Editing an antibody Fv against an actinomycete helix-turn-helix protein

The target, a helix-turn-helix protein from Actinomycetes: MTWKKLDQIRRENPVTDEEEYGQAYAEASLAFELARLVYGLRTQAGLTQTELARRMGTTQSSVARWESGGSLPTIDLLDRLGRAVDVRLELVASHHDPTSSKDSPSCAVAFGAR

The starting antibody Fv: VH: EVQLVQSGAEVKKPGASVKVSCKASGYNIADYYTYWVRQAPGQGLEWIGEIFPYLGITNFNEKFKSRATLTVDTSTSTAYLELSSLRSEDTAVYYCARSVLLRYWGQGTLVTVSS VL: DIQMTQSPSSLSASVGDRVTITCKASQNIDIYLAWFQQKPGKAPKGLIYSANRLQSGVPSRFSGSGSGTDFTLTISSLQPEDFATYYCQQTYDSTWTFGQGTKVEIK

Folding the sequences together gives this model.
């Protein structure tokens, strides 16, 4: 799957529900942000897509798809990526409080290179 | 702090085997790639291979593939390089390292192969 | 295997000099080249990756350039602590290979 394929599906099957349209757009934005992350981590490690794939136990075509925004990498694949390139990753969940300048205390999970 | 501490110098005869240890401090070595590089006296660096126990991945420089074994003991956070059928040209300082950019290095282990 | 050839094999220079070391690959390796410094009795230390990117903590007097087959490490103003041997390394293919080294001696 590529970003183009998802966008094409939406254009060919338009929805009038603003909520469903917003969800498709949000997913595309997340895949693009993760594509930039994967690309940045790979290039900072000085590896080709093929050599990163070998070190992650995956394929070059999968790495290319993530870097183009064509699919969302799983948390397992991000964990493999972080370990392969020696980068610590964190998922942080914070309560958003619109009446405060700071989020509430949060939970975090470290993965990748810990 | 990340630290890699290797076993002491070894003297071996041709045909023997040697097993060099690399103990990680500050992290569990089984969860990351460990790289092995050697340097013959007065010469350049030579990549031997790498091991990543978390995914069961081991990659070798083809030159060493038939004689080298890379292992990790998870209970002690220690990586091992075993090199068999030693020859005089295997005399070198053997290093373990962490990071794909080789940011962290052990202190090196001199292995001398002589009759 | 991709062969990496460094020039010169050794050089002598004074503190403050600009020093240039070259590395040639036997085939196109794009930008997938790193530089290392090694002082006597010590493990190597990474300086540059991806041809021109400085590793964290490396002084800005070090810089790298090049792509394809021809690469250069430059020390803009040589310091006494830069006495060392320098190695290039390709990371393009599955078998990493290093140059033979360039020894920098300070007069």
């Amino acid at each position: 799957m590529t970003w183009k394929k998802l966008d094409q599906i939406r254009r060919e099957n338009p929805v009038t529900d603003e909520e469903e349209y917003g969800q498709a757009y949000a997913e595309a934005s997340l895949a693009f942000e993760l594509a930039r992350l994967v690309y940045g981590l790979r290039t900072q490690a000085g590896l080709t897509q093929t050599e990163l794939a070998r070190r992650m136990g995956t394929t070059q075509s999968s790495v290319a798809r993530w870097e183009s925004g064509g699919s969302l990498p799983t948390i397992d694949l991000l964990d493999r990526l972080g370990r392969a390139v020696d980068v610590r990753l964190e998922l942080v969940a914070s309560h958003h409080d619109p009446t405060s300048s700071k989020d509430s205390p949060s939970c975090a999970v470290a993965f990748g290179a810990r | 702090e990340v630290q890699l501490v290797q076993s002491g110098a070894e003297v071996k005869k041709p045909g023997a085997s040697v097993k060099v240890s690399c103990k990680a401090s500050g992290y569990n070595i089984a969860d990351y790639y460990t790289y092995w590089v050697r340097q013959a006296p007065g010469q350049g660096l030579e990549w031997i291979g790498e091991i990543f126990p978390y995914l069961g991945i081991t990659n070798f420089n083809e030159k060493f593939k038939s004689r080298a074994t890379l292992t990790v003991d998870t209970s002690t956070s220690t990586a091992y390089l075993e090199l068999s059928s030693l020859r005089s040209e295997d005399t070198a300082v053997y290093y373990c390292a962490r990071s794909v950019l080789l940011r962290y290095w052990g202190q090196g282990t001199l292995v001398t192969v002589s009759s | 295997d991709i062969q990496m050839t460094q020039s010169p094999s050794s050089l002598s220079a004074s503190v403050g000099d600009r020093v240039t070391i070259t590395c040639k690959a036997s085939q196109n390796i794009d930008i997938y080249l790193a530089w290392f410094q090694q002082k006597p009795g010590k493990a190597p230390k990474g300086l540059i990756y991806s041809a021109n990117r400085l590793q964290s903590g490396v002084p800005s007097r070090f810089s790298g350039s090049g792509s394809g087959t021809d690469f250069t490490l430059t020390i803009s103003s040589l310091q006494p602590e830069d006495f060392a041997t320098y190695y290039c390394q390709q990371t393009y293919d599955s078998t990493w290979t290093f140059g033979q080294g360039t020894k920098v001696e300070i007069k």

Antibody residues are marked HC (heavy chain) or LC (light chain) and numbered sequentially along each chain; unmarked residues are the target's. Every structure and every effect on binding described here came from computation, with nothing measured at the bench.

The site centred on two helical stretches, Arg42 to Ala45 and Glu51 to Met56, the Gly46 to Thr48 loop between them, and a patch from helical Arg83 to loop residue Asp86. At the start, HC Val100 lay against Ala45, Leu47 and Val85, while HC Asp31 and HC Glu50 formed salt bridges with Arg83 and Arg55, respectively. The light chain covered the Gly46 loop and its flanks. Each round edited the parent, meaning the best design so far.

Round 1. HC Tyr27Arg ranked better than the starting design and became the parent. Neither side chain at this CDR-H1 position held a steady target contact. Elsewhere, HC Asn59 came against Arg54, HC Tyr32 stopped packing against Arg114, and HC Arg98 lost its salt bridge with Asp86. The benefit was presumably indirect, as these shifts do not clearly explain it.

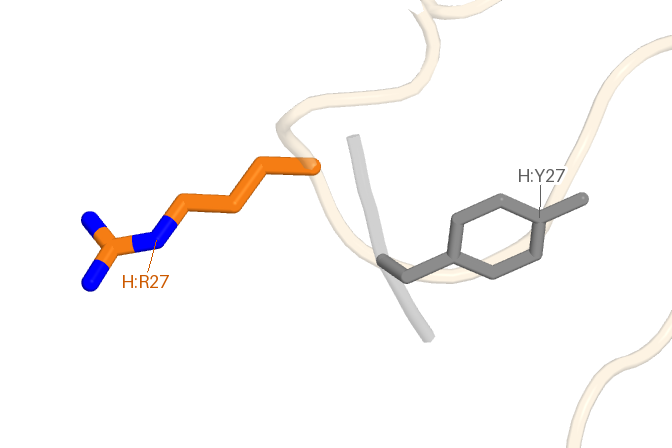
HC Tyr27Arg is shown with the old side chain gray and the new one orange; target residues, blue in close-ups, are too distant to appear here. Each close-up shows one of several predicted models, with close polar atoms joined by dashes; the description keeps to bonds found in a majority of the models.

Round 2. HC Leu101Ile sent computed binding far down and was discarded. Both leucine and isoleucine rested on Ala45, so the contacts leave the loss unexplained. Isoleucine branches closer to the backbone, and one inference is that this spot in CDR-H3 is sensitive to shape even when size and hydrophobicity are preserved.

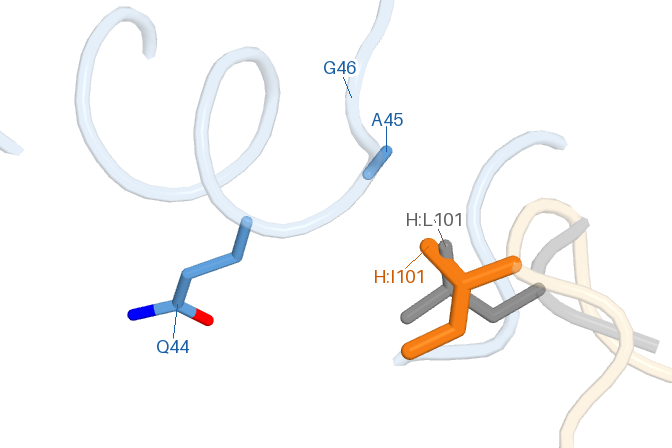
HC Leu101Ile is shown beside target Gln44, Ala45 and Gly46.

Round 3. HC Tyr32Gln + HC Glu50Gln + LC Tyr32Gln ranked far worse, and the parent stayed. In the parent, HC Tyr32 touched Ala113 and hydrogen-bonded to the Arg114 backbone, HC Glu50 paired with Arg54 and Arg55, and LC Tyr32 covered Gly46 to Thr48. The variant could not be placed reliably. Removing aromatic surface and a complementary charge could both have hurt, but their shares cannot be separated.

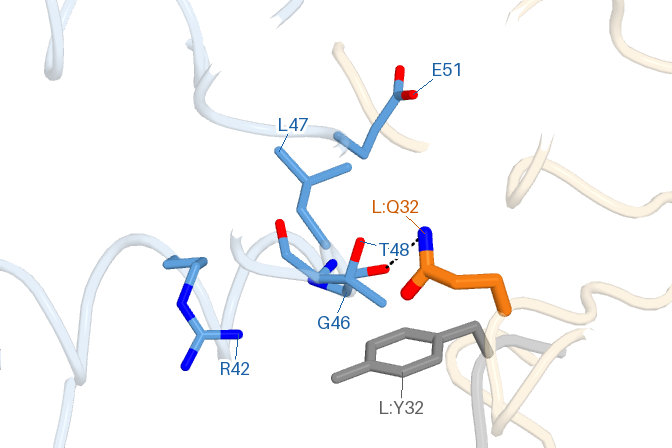
LC Tyr32Gln is shown with target Arg42, Gly46, Leu47, Thr48 and Glu51.

Round 4. LC Tyr32His gave a poorer predicted binder and was dropped. In CDR-L1, histidine still lay against Leu47 and Thr48, but exchanged tyrosine's packing at Gly46 for a hydrogen bond to its backbone. HC Arg27 also reached Arg114. The larger ring probably covered this loop better, a reminder that a new hydrogen bond need not repay lost surface.

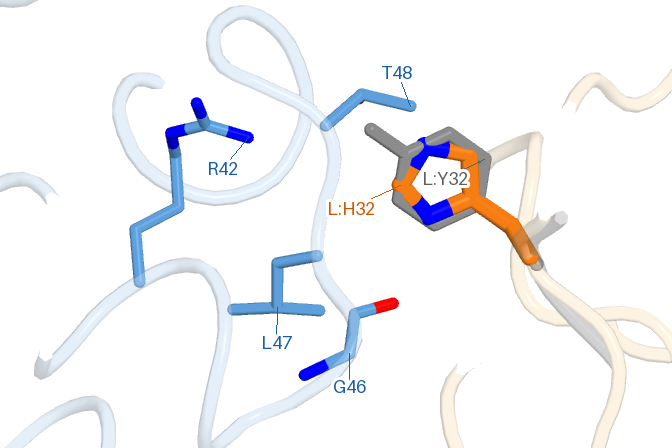
LC Tyr32His is shown near target Arg42 and the Gly46 to Thr48 loop.

Round 5. With HC Phe52Tyr + HC Ser99His + LC Thr91Lys + LC Thr95Lys, computed binding went up, and all four edits were carried forward. HC Tyr52 only grazed Arg55, Arg83 and Ala84, whereas phenylalanine had leaned on Arg83. HC His99 stayed against Asp86 without serine's hydrogen bond. In CDR-L3, the hydrogen bond from LC position 91 moved from the backbone of Gly46 to that of Ala45, while LC position 95 remained out of steady contact. HC Val100 gained Arg55, but the HC Tyr33 to Ala84, HC Glu50 to Arg55 and HC Leu55 to Arg80 contacts went. Lysine may suit the exposed carbonyls at a helix end, although no edit was isolated.

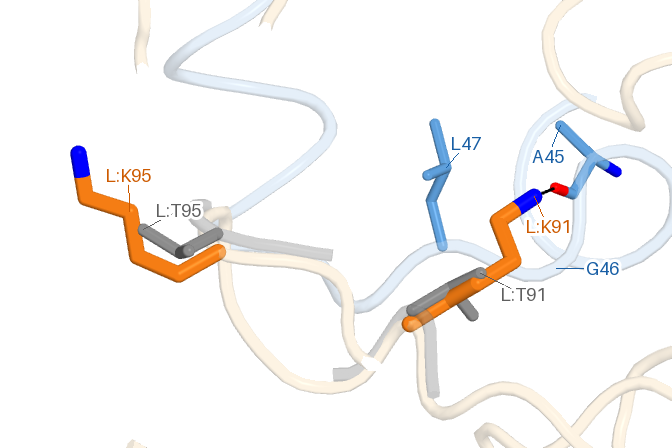
LC Thr91Lys + LC Thr95Lys are shown with target Ala45, Gly46 and Leu47.

Round 6. HC Tyr32Phe + HC Pro53Arg + LC Ser50Asn ranked about level with the parent, which was retained. Lacking the hydroxyl, HC Phe32 lost the bond to the Arg114 backbone and merely brushed Asp86. LC Asn50 turned a faint contact into a hydrogen bond with the Thr43 backbone, and HC position 53 had no steady partner either way. HC Arg27 met Arg114, and HC Glu50 regained Arg55. Gains and losses may have cancelled.

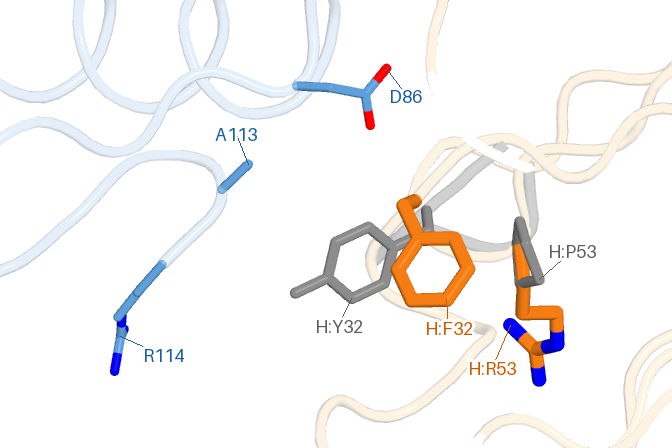
HC Tyr32Phe + HC Pro53Arg are shown with target Asp86, Ala113 and Arg114.

Round 7. LC Ser50Asn alone left computed binding essentially unchanged and was not kept. The CDR-L2 serine had skimmed Thr43 and Gly46, and asparagine again bonded to the Thr43 backbone. Such a bond may add little because it replaces bonds to water.

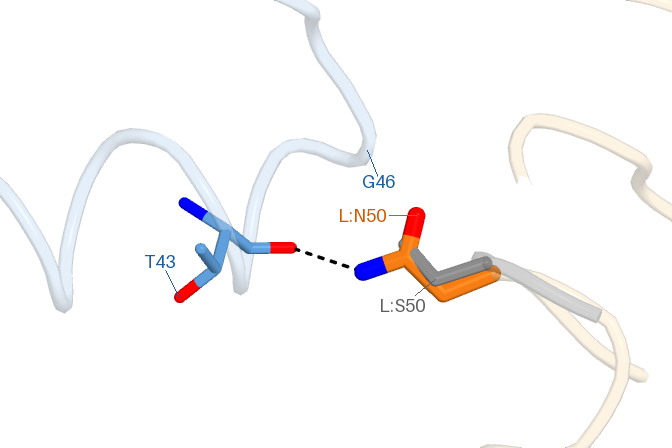
LC Ser50Asn is shown next to target Thr43 and Gly46.

Round 8. HC Asp31Asn + HC Tyr32Gly + HC Ile57Val + HC Leu101Val produced a much poorer predicted binder and was set aside. HC Asn31 offered Arg83 a hydrogen bond in place of a salt bridge, HC Gly32 lost the Arg114 bond, and HC Val101 scarcely reached Ala45. HC position 57 remained marginal, and HC Val100 lost Arg55. New polar contacts from HC Glu50, LC Tyr49 and LC Ser50 did not compensate. The result fits a preference for HC Leu101, as in round 2, without proving it.

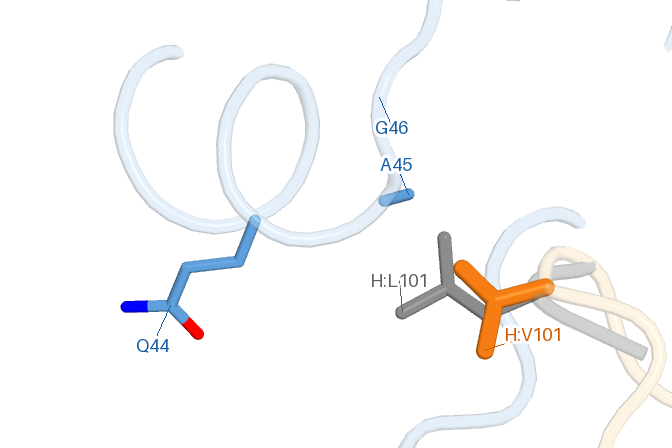
HC Leu101Val is shown beside target Gln44, Ala45 and Gly46.

Round 9. HC Tyr35Arg + HC Ile57Val + LC Ser50Trp + LC Arg53Lys ranked far below the parent and was discarded. Beforehand, HC Tyr35 had hydrogen-bonded to Arg55 and LC Arg53 to Thr43, while the other two positions touched the target lightly. No dependable binding geometry emerged for the variant. Arginine near Arg55 might repel it, and tryptophan might crowd Thr43, but both ideas are conjecture.

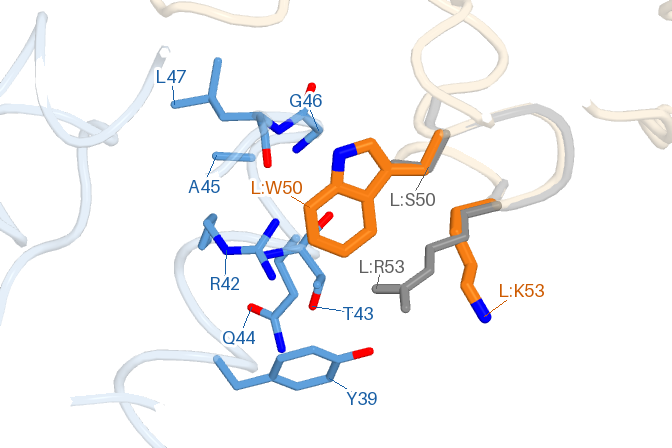
LC Ser50Trp + LC Arg53Lys are overlaid on the earlier design's pose, near target Tyr39 and Arg42 to Leu47.

Round 10. After HC Leu55Thr + LC Asp93Asn + LC Ser94Tyr, computed binding went down, so the parent stood. The shorter, more polar HC Thr55 lost leucine's hydrophobic contact with Met56. LC Tyr94 stayed against Arg54 but no longer bonded through its backbone to Glu51, which LC position 93 only grazed in either form. The HC Tyr32 to Arg114, HC Val100 to Arg55 and LC Lys91 to Ala45 contacts also vanished, suggesting a wider disturbance.

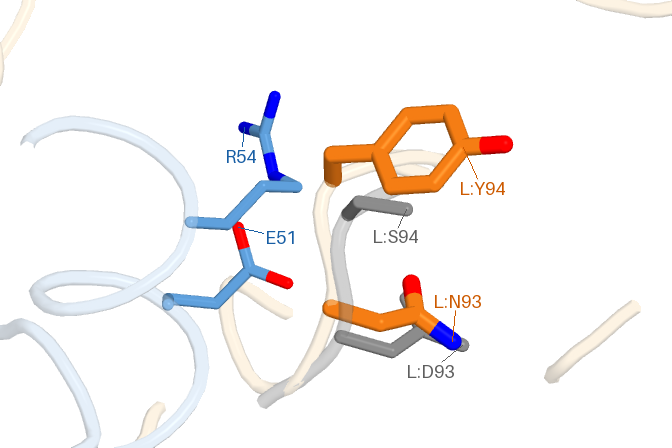
LC Ser94Tyr + LC Asp93Asn are shown with target Glu51 and Arg54.

Round 11. HC Tyr33Phe + HC Pro53Arg + LC Tyr49Gly made a better predicted binder, which became the parent. HC Phe33 kept an aromatic ring against Arg55, and HC Arg53, like proline, had no steady target contact. Glycine at LC framework position 49 gave up tyrosine's contact with Gln44, while neighbouring LC Ser50 gained a bond to the Thr43 backbone. Removing bulk may have let CDR-L2 settle, but the gain belongs to the set.

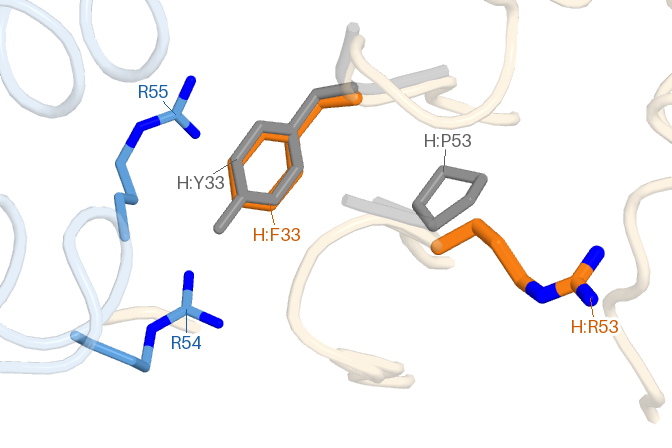
HC Tyr33Phe + HC Pro53Arg are shown with target Arg54 and Arg55.

Round 12. LC Ser50Asn, made on this parent, ranked about the same and was not adopted. Serine already bonded to the Thr43 backbone, and asparagine simply did likewise. Elsewhere, HC Ile57 settled against Arg54, HC Glu50 came near the like-charged Glu51, and LC Ser94 lost its bond to Glu51, with no evident net effect.

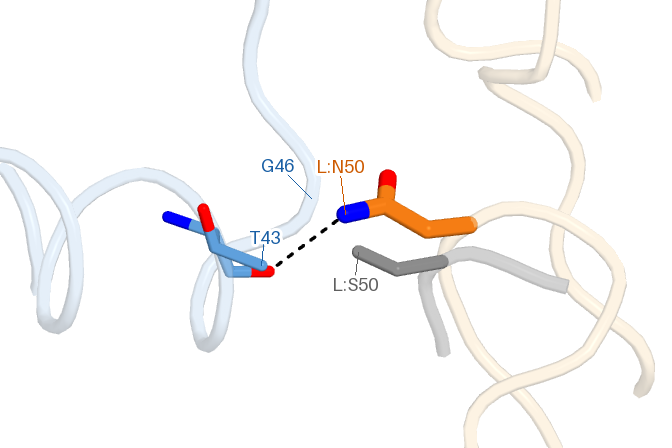
LC Ser50Asn is shown alongside target Thr43 and Gly46.

Round 13. LC Tyr92His made no appreciable difference to computed binding, and tyrosine stayed. It had only skimmed Thr48 and Glu51, and histidine skimmed Thr48. The same substitution had been costly at LC position 32, probably because that ring was more closely engaged.

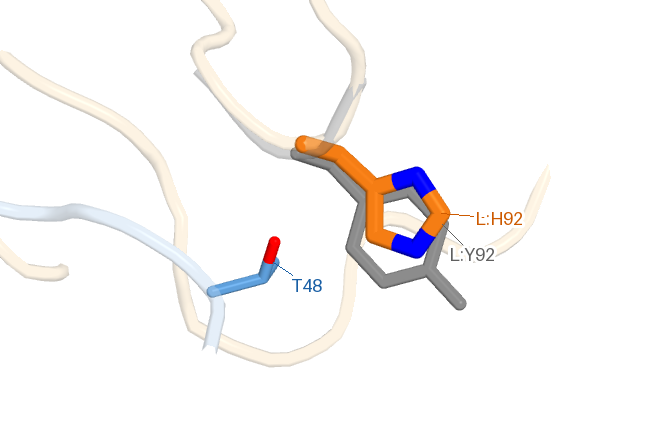
LC Tyr92His is shown near target Thr48.

Round 14. HC Tyr32Phe + LC Ser50Asn + LC Gln55Leu yielded a comparable predicted binder, leaving the parent in place. HC Tyr32 by now only brushed Asp86 and Arg114, so its hydroxyl apparently had little to contribute, and phenylalanine sat just as loosely. LC Asn50 preserved the Thr43 backbone bond, and neither residue at LC position 55 engaged the target steadily.

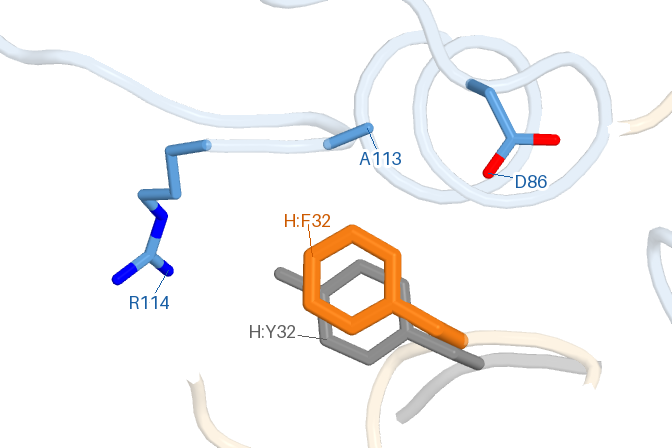
HC Tyr32Phe is shown with target Asp86, Ala113 and Arg114.

Round 15. HC Tyr35Ile + HC Asn59Asp + LC Arg53Gly ranked worse and was dropped. Isoleucine could not replace tyrosine's hydrogen bond to Arg55, and glycine removed both arginine's bond to Thr43 and its contact with Gln44. HC position 59 still grazed Arg54. HC Ile57 gained Arg55, while HC Arg27 approached the similarly positive Arg114. The lost hydrogen bonds are plausible causes, though neither was tested alone.

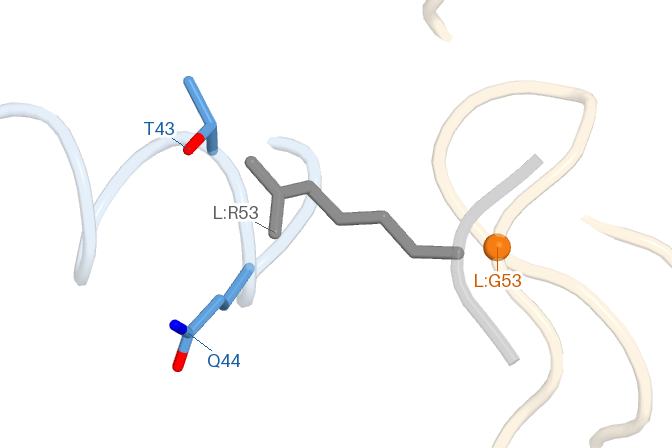
LC Arg53Gly is shown beside target Thr43 and Gln44.

Round 16. HC Tyr52Lys + LC Lys91Arg + LC Tyr92His + LC Ser94Ala drove computed binding sharply down and was not kept. In the parent, LC Lys91 bonded to the Ala45 backbone, LC Ser94 engaged Glu51 and Arg54, and both tyrosines made glancing contacts. The variant's placement was too uncertain to interpret. Since LC Tyr92His was neutral alone, suspicion falls on the other CDR-L3 edits or on HC Lys52 bringing positive charge near Arg55 and Arg83.

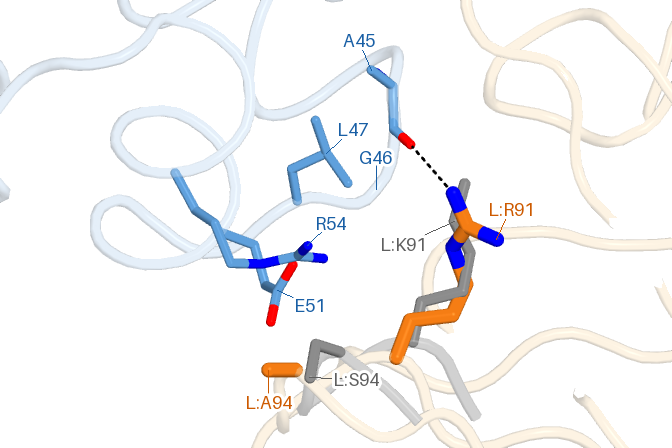
LC Lys91Arg + LC Ser94Ala are shown with target Ala45 to Leu47, Glu51 and Arg54.

Round 17. HC Tyr32Phe + LC Asn52Ser + LC Lys91Thr + LC Ser94Ala was a far poorer predicted binder, and the parent remained. No trustworthy complex was modelled. HC Tyr32Phe had been tolerated in other combinations, and LC Asn52 had no steady contact to lose. That points tentatively to LC Lys91 and LC Ser94, which had bonded to Ala45 and Glu51, although threonine at LC position 91 had supported a modelled complex at the start.

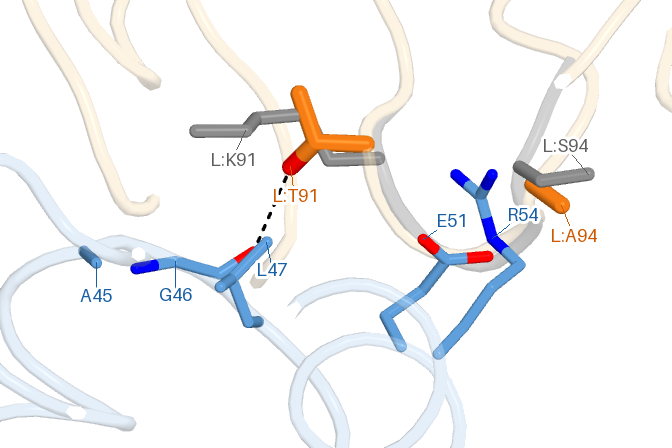
LC Lys91Thr + LC Ser94Ala are shown with target Ala45 to Leu47, Glu51 and Arg54.

Round 18. HC Tyr32Ser + HC Ile57Tyr + HC Val100Glu + LC Arg53Tyr ranked far worse and was discarded. HC Val100 had nestled among Ala45, Leu47, Arg55 and Val85, with its backbone bonded to Asp86. LC Arg53 had held Thr43 and Gln44, and the other two positions were peripheral. The variant could not be positioned with confidence. Burying glutamate in a largely nonpolar patch is a likely cause, but was not isolated.

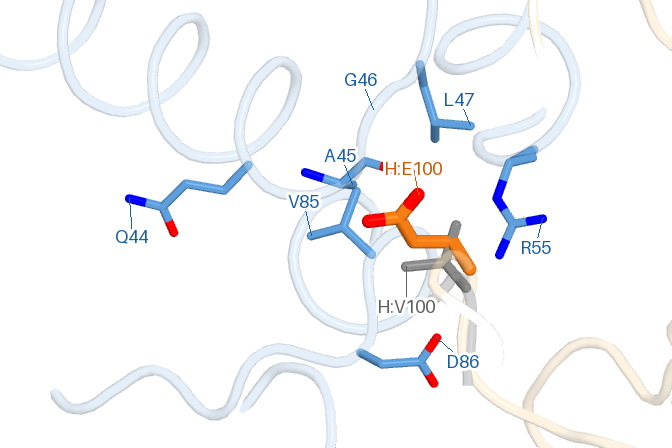
HC Val100Glu is overlaid on the earlier design's pose, among target residues including Ala45, Leu47, Arg55, Val85 and Asp86.

The best design overall was the parent made in round 11: VH: EVQLVQSGAEVKKPGASVKVSCKASGRNIADYFTYWVRQAPGQGLEWIGEIYRYLGITNFNEKFKSRATLTVDTSTSTAYLELSSLRSEDTAVYYCARHVLLRYWGQGTLVTVSS VL: DIQMTQSPSSLSASVGDRVTITCKASQNIDIYLAWFQQKPGKAPKGLIGSANRLQSGVPSRFSGSGSGTDFTLTISSLQPEDFATYYCQQKYDSKWTFGQGTKVEIK

It carried HC Tyr27Arg + HC Tyr33Phe + HC Phe52Tyr + HC Pro53Arg + HC Ser99His + LC Tyr49Gly + LC Thr91Lys + LC Thr95Lys. It ranked far better than the starting design, and its interface was predicted with moderate confidence.

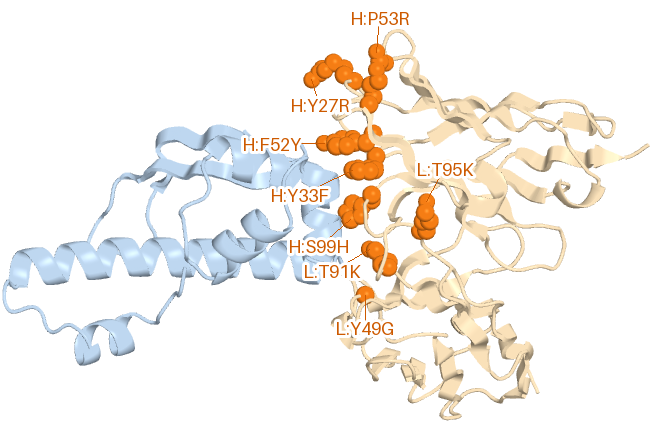
The whole final complex is shown with the target pale blue, the binder pale orange and the side chains that differ from the start as orange spheres.

For this target, the predictions favored a closely fitted nonpolar centre: a small hydrophobic side chain such as HC Val100 against Ala45, Leu47 and Val85, leucine at HC position 101 against Ala45, and the broad ring of LC Tyr32 over the Gly46 loop. The last two preferences had the firmest support, coming from single edits.

Around that centre, on the less direct evidence of combined edits, they favored acidic HC Asp31 and HC Glu50 facing Arg83 and Arg54, a ring at HC position 33 and the hydrogen-bonding HC Tyr35 at Arg55, and hydrophobic HC Leu55 at Met56. On the light chain, they favored the long hydrogen-bond donors LC Arg53 and LC Lys91 at Thr43 and Ala45, and the small LC Ser94 beside Glu51.

The predictions argued against beta-branched residues at HC position 101 and a smaller side chain at LC position 32. More tentatively, they disfavored charge at HC position 100, positive side chains directly facing the target's arginines, and replacing LC Lys91 and LC Ser94 together. LC Ser50Asn and LC Tyr92His were tolerated but brought no computed gain.